# Mutations in a minibinder against a penicillin-binding C-terminal domain-containing protein

Target sequence: MLSVQEARGTAGIQPVKDEPPAKIHVDPPLADQLRGGRVVIPYYAENLRIVPVYGPAALEITPRVGHIHVTVDDAPWHWLDSSGEPVILNGFPPGPHKVLIQLVNAIHVPLDQAVVEFTVPAR

Starting sequence of the 93-residue minibinder: HLSPEEELAPLIGGIQRLMISHRIYKYERGKLTKEEIENYIDVFIEMGEELKSQAAKNQVKALKKLKAELPNLSLEEGYEKLIEIYEDYVESQ

Predicted structure:
Amino acid sequence: MLSVQEARGTAGIQPVKDEPPAKIHVDPPLADQLRGGRVVIPYYAENLRIVPVYGPAALEITPRVGHIHVTVDDAPWHWLDSSGEPVILNGFPPGPHKVLIQLVNAIHVPLDQAVVEFTVPAR
Amino acid sequence: HLSPEEELAPLIGGIQRLMISHRIYKYERGKLTKEEIENYIDVFIEMGEELKSQAAKNQVKALKKLKAELPNLSLEEGYEKLIEIYEDYVESQ
Repeated sequence: MLSVQEARGTAGIQPVKDEPPAKIHVDPPLADQLRGGRVVIPYYAENLRIVPVYGPAALEITPRVGHIHVTVDDAPWHWLDSSGEPVILNGFPPGPHKVLIQLVNAIHVPLDQAVVEFTVPAR
Repeated sequence: HLSPEEELAPLIGGIQRLMISHRIYKYERGKLTKEEIENYIDVFIEMGEELKSQAAKNQVKALKKLKAELPNLSLEEGYEKLIEIYEDYVESQ
């Protein structure tokens, strides 16, 4: 039985049939950096290559490609990062915060996600 | 008493600051692309359109101009112009 994406054909969107599920693994912010107010969040993706390649044609690339979307504190906006490197953020005010990291495909469809929670120290 | 927009402006400014801090690292490591600069521009425009201040309108106008120019700019030029637009907004607050 074909998935909905496979039924649509190669002219639009067709995932590689045999690739296992894409997953994201996010570590807590590095404690030594957090003491100084710098948030450094390591992560890695399983079964998805993090590269700066976008658009419907990129869905044909194997092994699959994608990137992450970053949201802070449940704000209604997010931004993308295709670097494959840790998320590094300066400028959080002191207090509790959280960062949502979404693993997305080349057309920005979410595949997996994780939230990290932390407290930025005063001074 | 502050209006909802006056409370929203510091939130938007804080998130723009975090976004800019993330991009500085990627640029210095050779990992920033023009598509990512365009994404930042689009998000900043979306944020600024929630605000009615003249400063926000000026930022949105400058960002729309940069977006239109971006295909003809180098990565370095696009990056530098985005930073300049952000810094102008911060200085206007």

The site on the target, a penicillin-binding C-terminal domain-containing protein, comprised strand residues V70, V72, W79, L80, D81, V87, I88 and L89, together with loop residues including R38, Y54, W77, S82, S83, E85, N90, G91 and F92. The binder faced it with its first two helices and the loop between them.

All structures and binding effects described here were predicted by computation, not measured. Each mutant was made from the baseline, the best design up to that point, and its mutations were carried forward only if it improved on that design.

## Y to H at position 25, R to K at position 29

The mutant bearing H25 and K29 scored above the starting design and became the baseline. On helix 1, the smaller histidine still lay against target I88 but lost the tyrosine's contact and hydrogen bond with target R38. Lysine preserved the positive charge and the salt bridge to target E85. These contacts did not explain the gain.

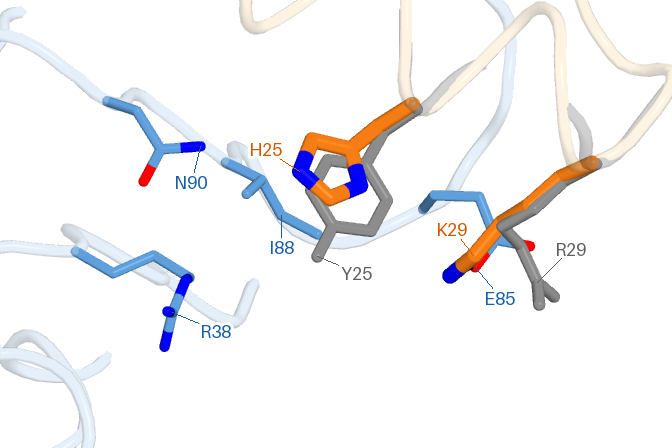
Y to H at position 25 and R to K at position 29 near target R38, E85 and I88, with old side chains gray, new ones orange and target residues blue. In every panel, a dashed line is a polar contact in that particular model; only those that persist from model to model count as bonds in the text.

## H to N at position 22, H to Y at position 25, K to R at position 29

Predicted affinity fell when N22 accompanied the return of Y25 and R29. The binder's H22 had rested against target D81, V87 and L89 and hydrogen-bonded to W79 and D81. Asparagine kept the W79 bond and reached the target's I88 backbone, but lost the ring's packing. That loss may have mattered, although the reversions, which kept their contacts, also undid the earlier improvement.

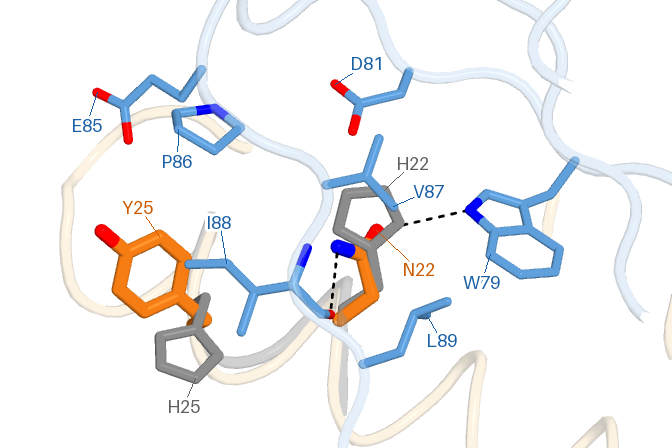
H to N at position 22 and H to Y at position 25, with target W79, D81, V87, I88 and L89.

## H to Y at position 25, K to R at position 29, N to D at position 39

With Y25, R29 and D39, the mutant scored level with the baseline and was not adopted. Tyrosine regained its hydrogen bond to target R38, while binder L18 lost touch with target L89. On helix 2, aspartate, similar in shape to asparagine, retained the hydrogen bond to the target's L80 backbone.

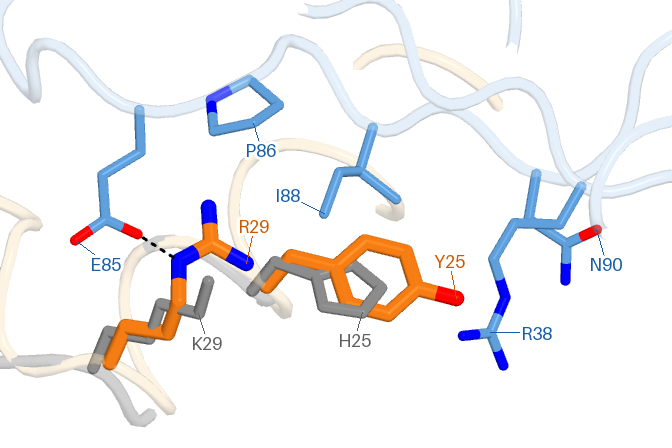
H to Y at position 25 and K to R at position 29 beside target R38, E85 and I88.

## K to E at position 31, E to G at position 46, E to D at position 50

Introducing E31, G46 and D50 lowered predicted affinity sharply, and the binder could no longer be placed reliably. Its loop residue K31 had lain against target S83 and E85, where a negative charge might be repelled. Glycine removed a side chain touching target W77 and could have loosened helix 2. Binder E50 had only grazed W77.

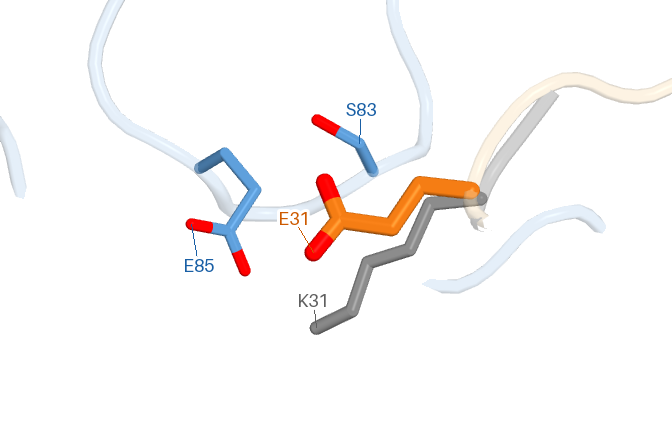
K to E at position 31 near target S83 and E85, with the mutant laid onto the baseline pose.

## N to D at position 39, M to Q at position 47

The pairing of D39 and Q47 scored below the baseline. Aspartate again held the target's L80 backbone, and glutamine still touched target W77. Since D39 had appeared tolerable earlier, the likelier cost was exchanging nonpolar methionine for a polar amide against the tryptophan ring.

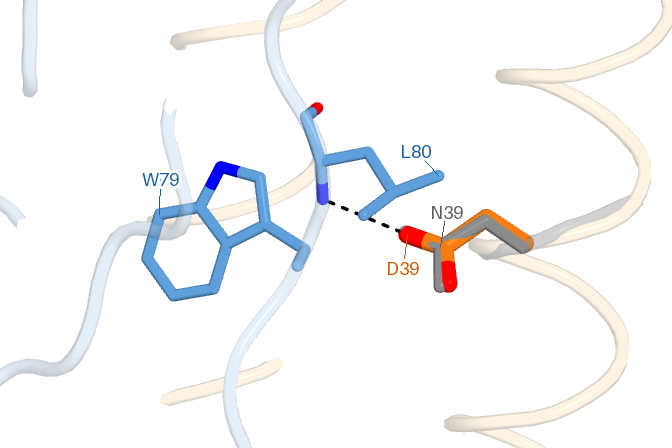
N to D at position 39 beside target W79 and L80.

## L to M at position 8, L to V at position 18, E to D at position 46

A large fall in predicted affinity followed the introduction of M8, V18 and D46. Binder L18 had fitted among target V72, L89, G91 and F92; the shorter valine reached only L89 and F92, probably underfilling this hydrophobic patch. Methionine gained contact with target W77, while aspartate largely withdrew from it.

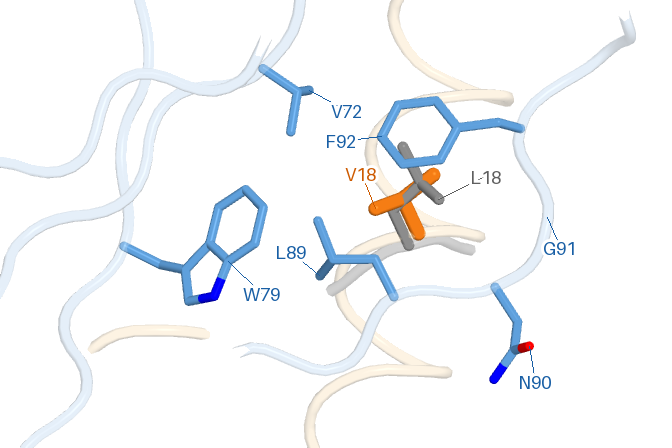
L to V at position 18 among target V72, L89, G91 and F92.

## L to K at position 11, N to D at position 39

Predicted affinity was essentially unchanged with K11 and D39, so the baseline stood. Neither residue at position 11 of helix 1 touched the target consistently, and D39 once more preserved the bond to the target's L80 backbone.

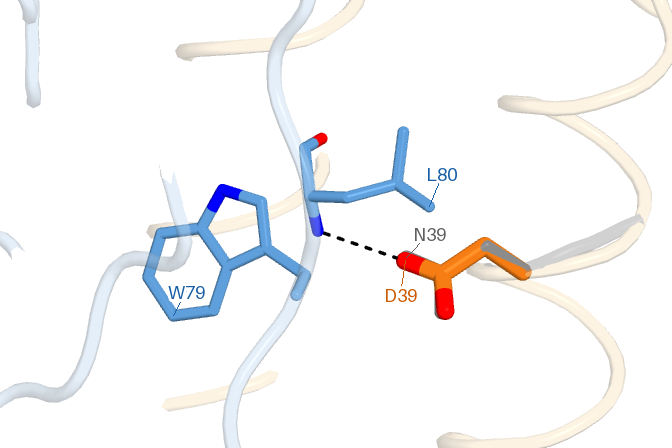
N to D at position 39, shown with target W79 and L80.

## H to Y at position 25, E to D at position 36

The mutant carrying Y25 and D36 scored far below the baseline. Tyrosine kept contact with target I88 and added a hydrogen bond to E85. On helix 2, E36 had lain against target L80 and hydrogen-bonded to the S82 backbone, despite the like charge of nearby D81. Aspartate, one carbon shorter, scarcely reached L80 or S82, making it the more plausible cause.

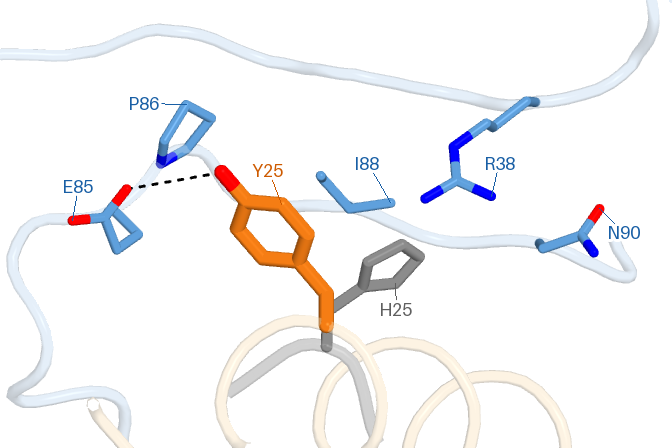
H to Y at position 25 near target R38, E85 and I88.

## E to M at position 36, Y to F at position 40, E to Q at position 50

Predicted affinity dropped steeply with M36, F40 and Q50. The binder shifted, none of these residues held a steady contact, and its K26 left target D81. Methionine could not reproduce the hydrogen bond to the target's S82 backbone, and phenylalanine lacked the hydroxyl with which Y40 had bonded to target W79. Either loss could have unseated helix 2.

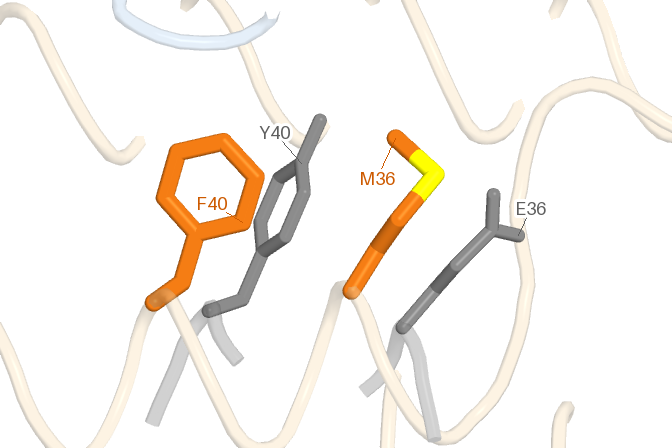
E to M at position 36 and Y to F at position 40, with the old binder laid onto the new pose and no target residue close enough to draw.

## L to I at position 18, S to H at position 21, E to S at position 50

Combining I18, H21 and S50 left the mutant far below the baseline. Isoleucine, like valine, missed target V72, suggesting that side chains branched near the backbone fitted poorly here. Histidine touched target N90 without serine's hydrogen bond to its backbone, and binder H22 lost target V87. Position 50 remained peripheral.

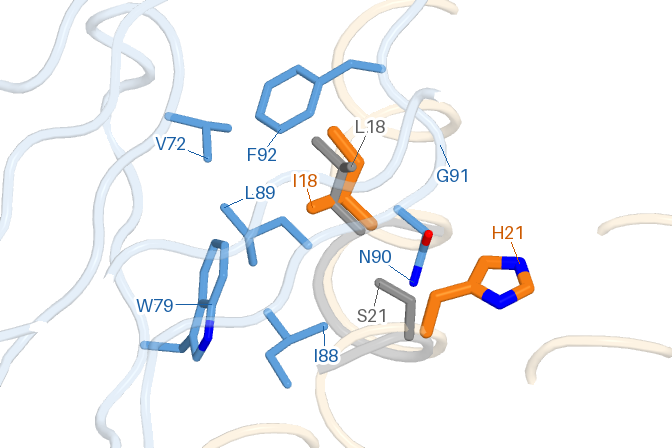
L to I at position 18 and S to H at position 21, with target V72, L89, N90, G91 and F92.

## M to A at position 19, K to H at position 31, M to Y at position 47

For the mutant with A19, H31 and Y47, predicted affinity fell heavily and no dependable binding arrangement emerged. Alanine removed most of a side chain that had covered target W79, histidine gave up a reliable positive charge near target E85, and tyrosine added bulk beside target W77. Their effects could not be separated.

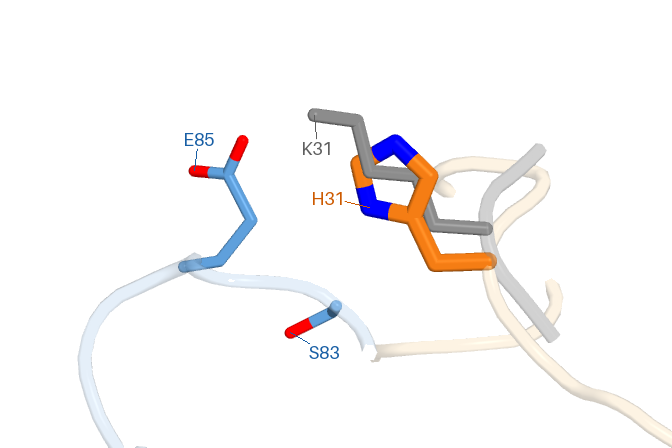
K to H at position 31 beside target S83 and E85.

## R to N at position 17, S to P at position 21

With N17 and P21 the mutant scored far below the baseline, and its placement was uncertain. Binder R17 had touched target G91, and S21 had bonded to the target's N90 backbone. Proline has neither a hydroxyl nor a backbone amide hydrogen, so it may have both removed that bond and distorted helix 1.

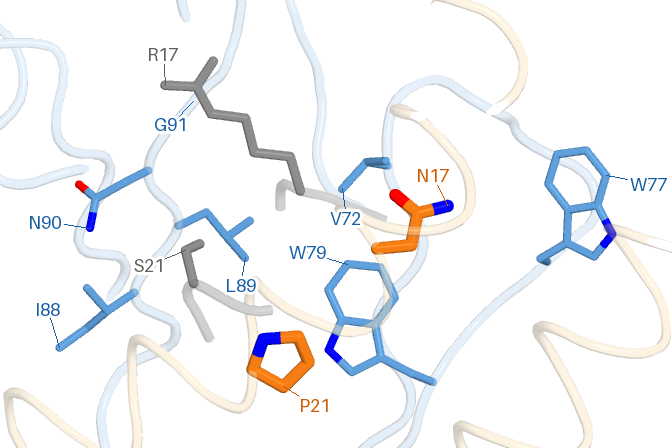
S to P at position 21 and R to N at position 17 near target N90 and G91, with the mutant laid onto the baseline pose.

## N to V at position 39, E to V at position 50

The double valine mutant showed a large fall in predicted affinity. Binder V39 touched target W79 and L80, and H22 also settled against W79, but the hydrogen bond to the L80 backbone disappeared. Added packing apparently did not replace it, though V50, which made no steady contact, may have contributed.

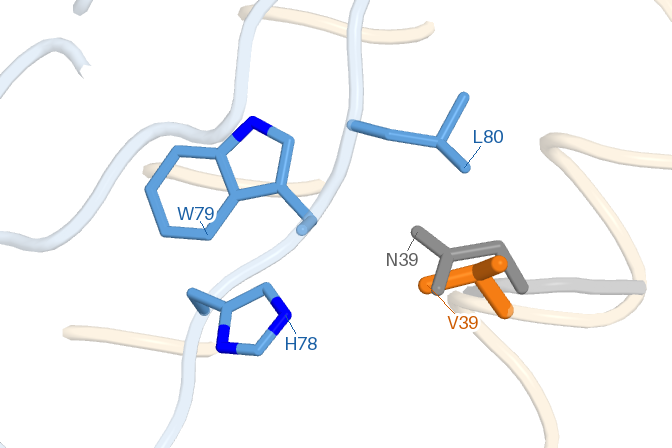
N to V at position 39 with target H78, W79 and L80.

## I to T at position 15, E to A at position 35, N to F at position 39

Together, T15, A35 and F39 scored far below the baseline. Small, polar threonine gave up isoleucine's close fit with target V72 and W77. Phenylalanine spread across target H78, W79 and L80 but, like valine, could not bond to the L80 backbone. Alanine still touched target Y54, and binder L11 gained contact with target A75.

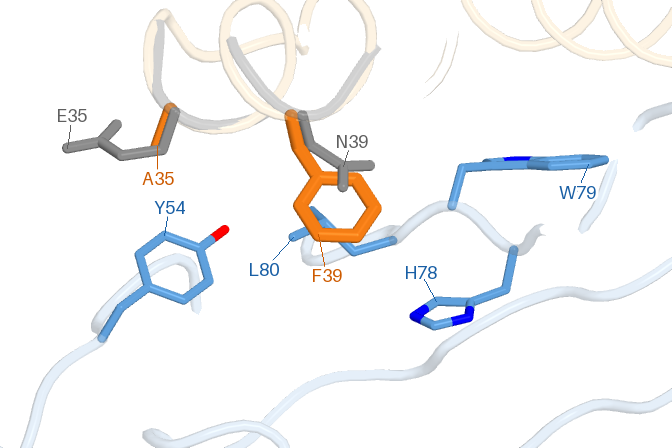
N to F at position 39 and E to A at position 35, with target Y54, H78, W79 and L80.

## R to F at position 23, H to Y at position 25, K to R at position 29

Predicted affinity rose with F23, Y25 and R29, and this mutant became the baseline. Tyrosine lay against target I88 and hydrogen-bonded to E85, while arginine kept the E85 salt bridge. Binder H22 lost its hydrogen bond to target D81, and E46 left target W77. Neither residue at position 23 touched the target steadily, so direct contacts did not explain its role; phenylalanine may have helped organize the binder's helices.

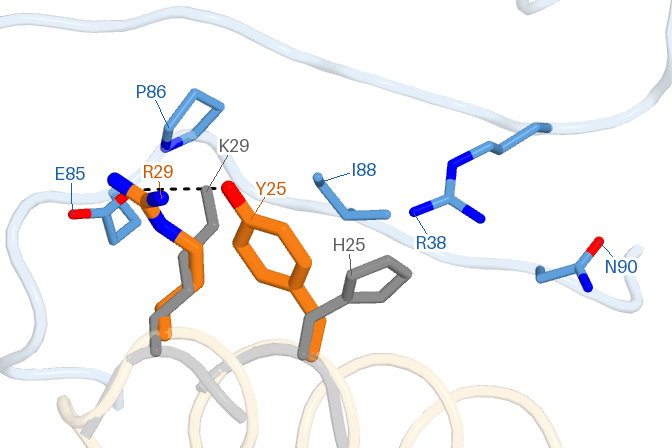
H to Y at position 25 and K to R at position 29 near target R38, E85 and I88.

## R to M at position 17, R to N at position 29, E to D at position 35

The mutant with M17, N29 and D35 scored on a par with the new baseline and was not retained. Methionine touched target G91 without arginine's hydrogen bond to its backbone, asparagine abandoned the salt bridge to target E85, and aspartate stayed against target Y54. Both lost interactions thus seemed dispensable in this combination.

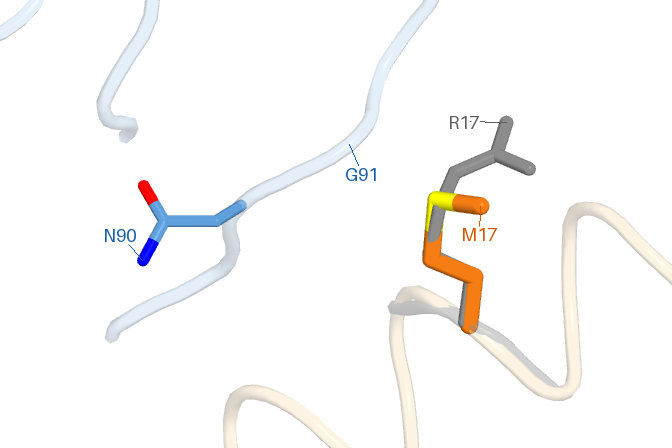
R to M at position 17 beside target N90 and G91.

## I to F at position 12, E to L at position 36

Predicted affinity fell a long way with F12 and L36. Phenylalanine lost isoleucine's contact with target W77. Leucine touched target L80 and removed the like charge near D81, but forfeited the S82 backbone bond. Binder K26 and T33 lost contact with target D81 and P52, respectively, and new contacts from binder E46 and E50 to W77 evidently did not compensate.

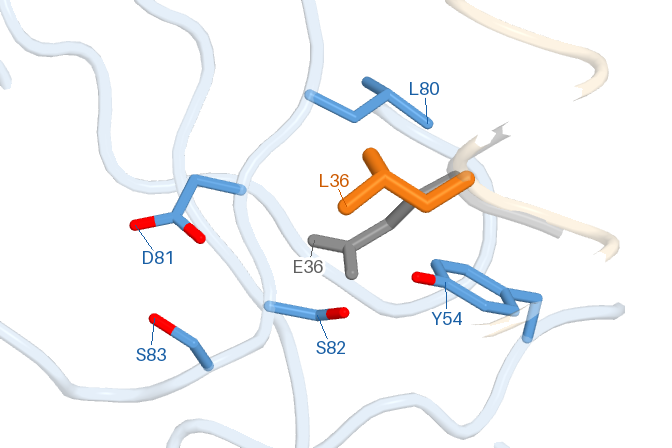
E to L at position 36 near target L80, D81 and S82.

## E to I at position 35, E to H at position 36, N to M at position 39

The combination of I35, H36 and M39 scored far below the baseline. Isoleucine remained against target Y54. Histidine hydrogen-bonded to target S82 but lacked glutamate's backbone bond and L80 contact, while methionine touched L80 without bonding to it. Losing both backbone anchors of helix 2 plausibly accounted for the fall.

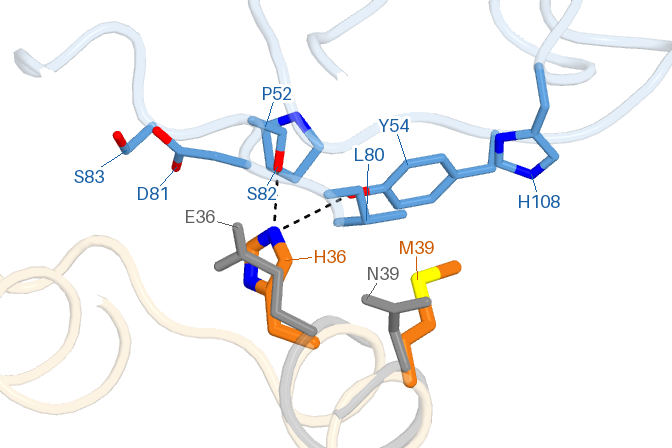
E to H at position 36 and N to M at position 39, with target Y54, L80, D81 and S82.

## The final design and the target's preferences

The best design overall was the mutant with F23, Y25 and R29: HLSPEEELAPLIGGIQRLMISHFIYKYERGKLTKEEIENYIDVFIEMGEELKSQAAKNQVKALKKLKAELPNLSLEEGYEKLIEIYEDYVESQ

It scored far above the starting design, with a confidently predicted interface. Because positions 25 and 29 had reverted, the only net mutation was R to F at position 23. That comparison isolated the gain to a residue with no steady target contact.

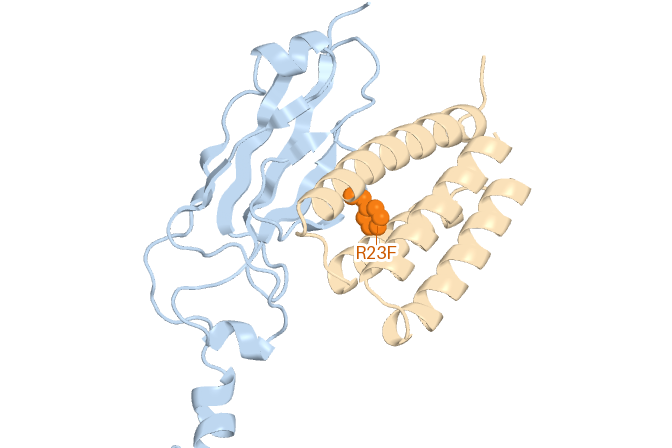
The final complex, with the target pale blue, the binder pale orange and the R to F mutation at position 23 as orange spheres.

Most other mutations were tested together, so their individual roles remained inferences. The predictions favored nonpolar binder side chains over the target's hydrophobic surface: I12, I15 and M47 at W77, M19 at W79, and L18 between V72, L89 and F92. They also favored precisely placed hydrogen bonds, from binder S21, E36 and N39 (or D39) to the target's N90, S82 and L80 backbones, and from binder H22 and Y40 to target W79. Positively charged K26 and K31 on the binder complemented target D81 and E85, while binder positions 11, 17, 25, 29 and 35 tolerated some variation.

The predictions favored keeping F23 and avoiding valine or isoleucine at binder position 18, proline within helix 1, a shorter side chain at position 36, and above all the exchange of backbone hydrogen bonds at positions 36 and 39 for hydrophobic contact.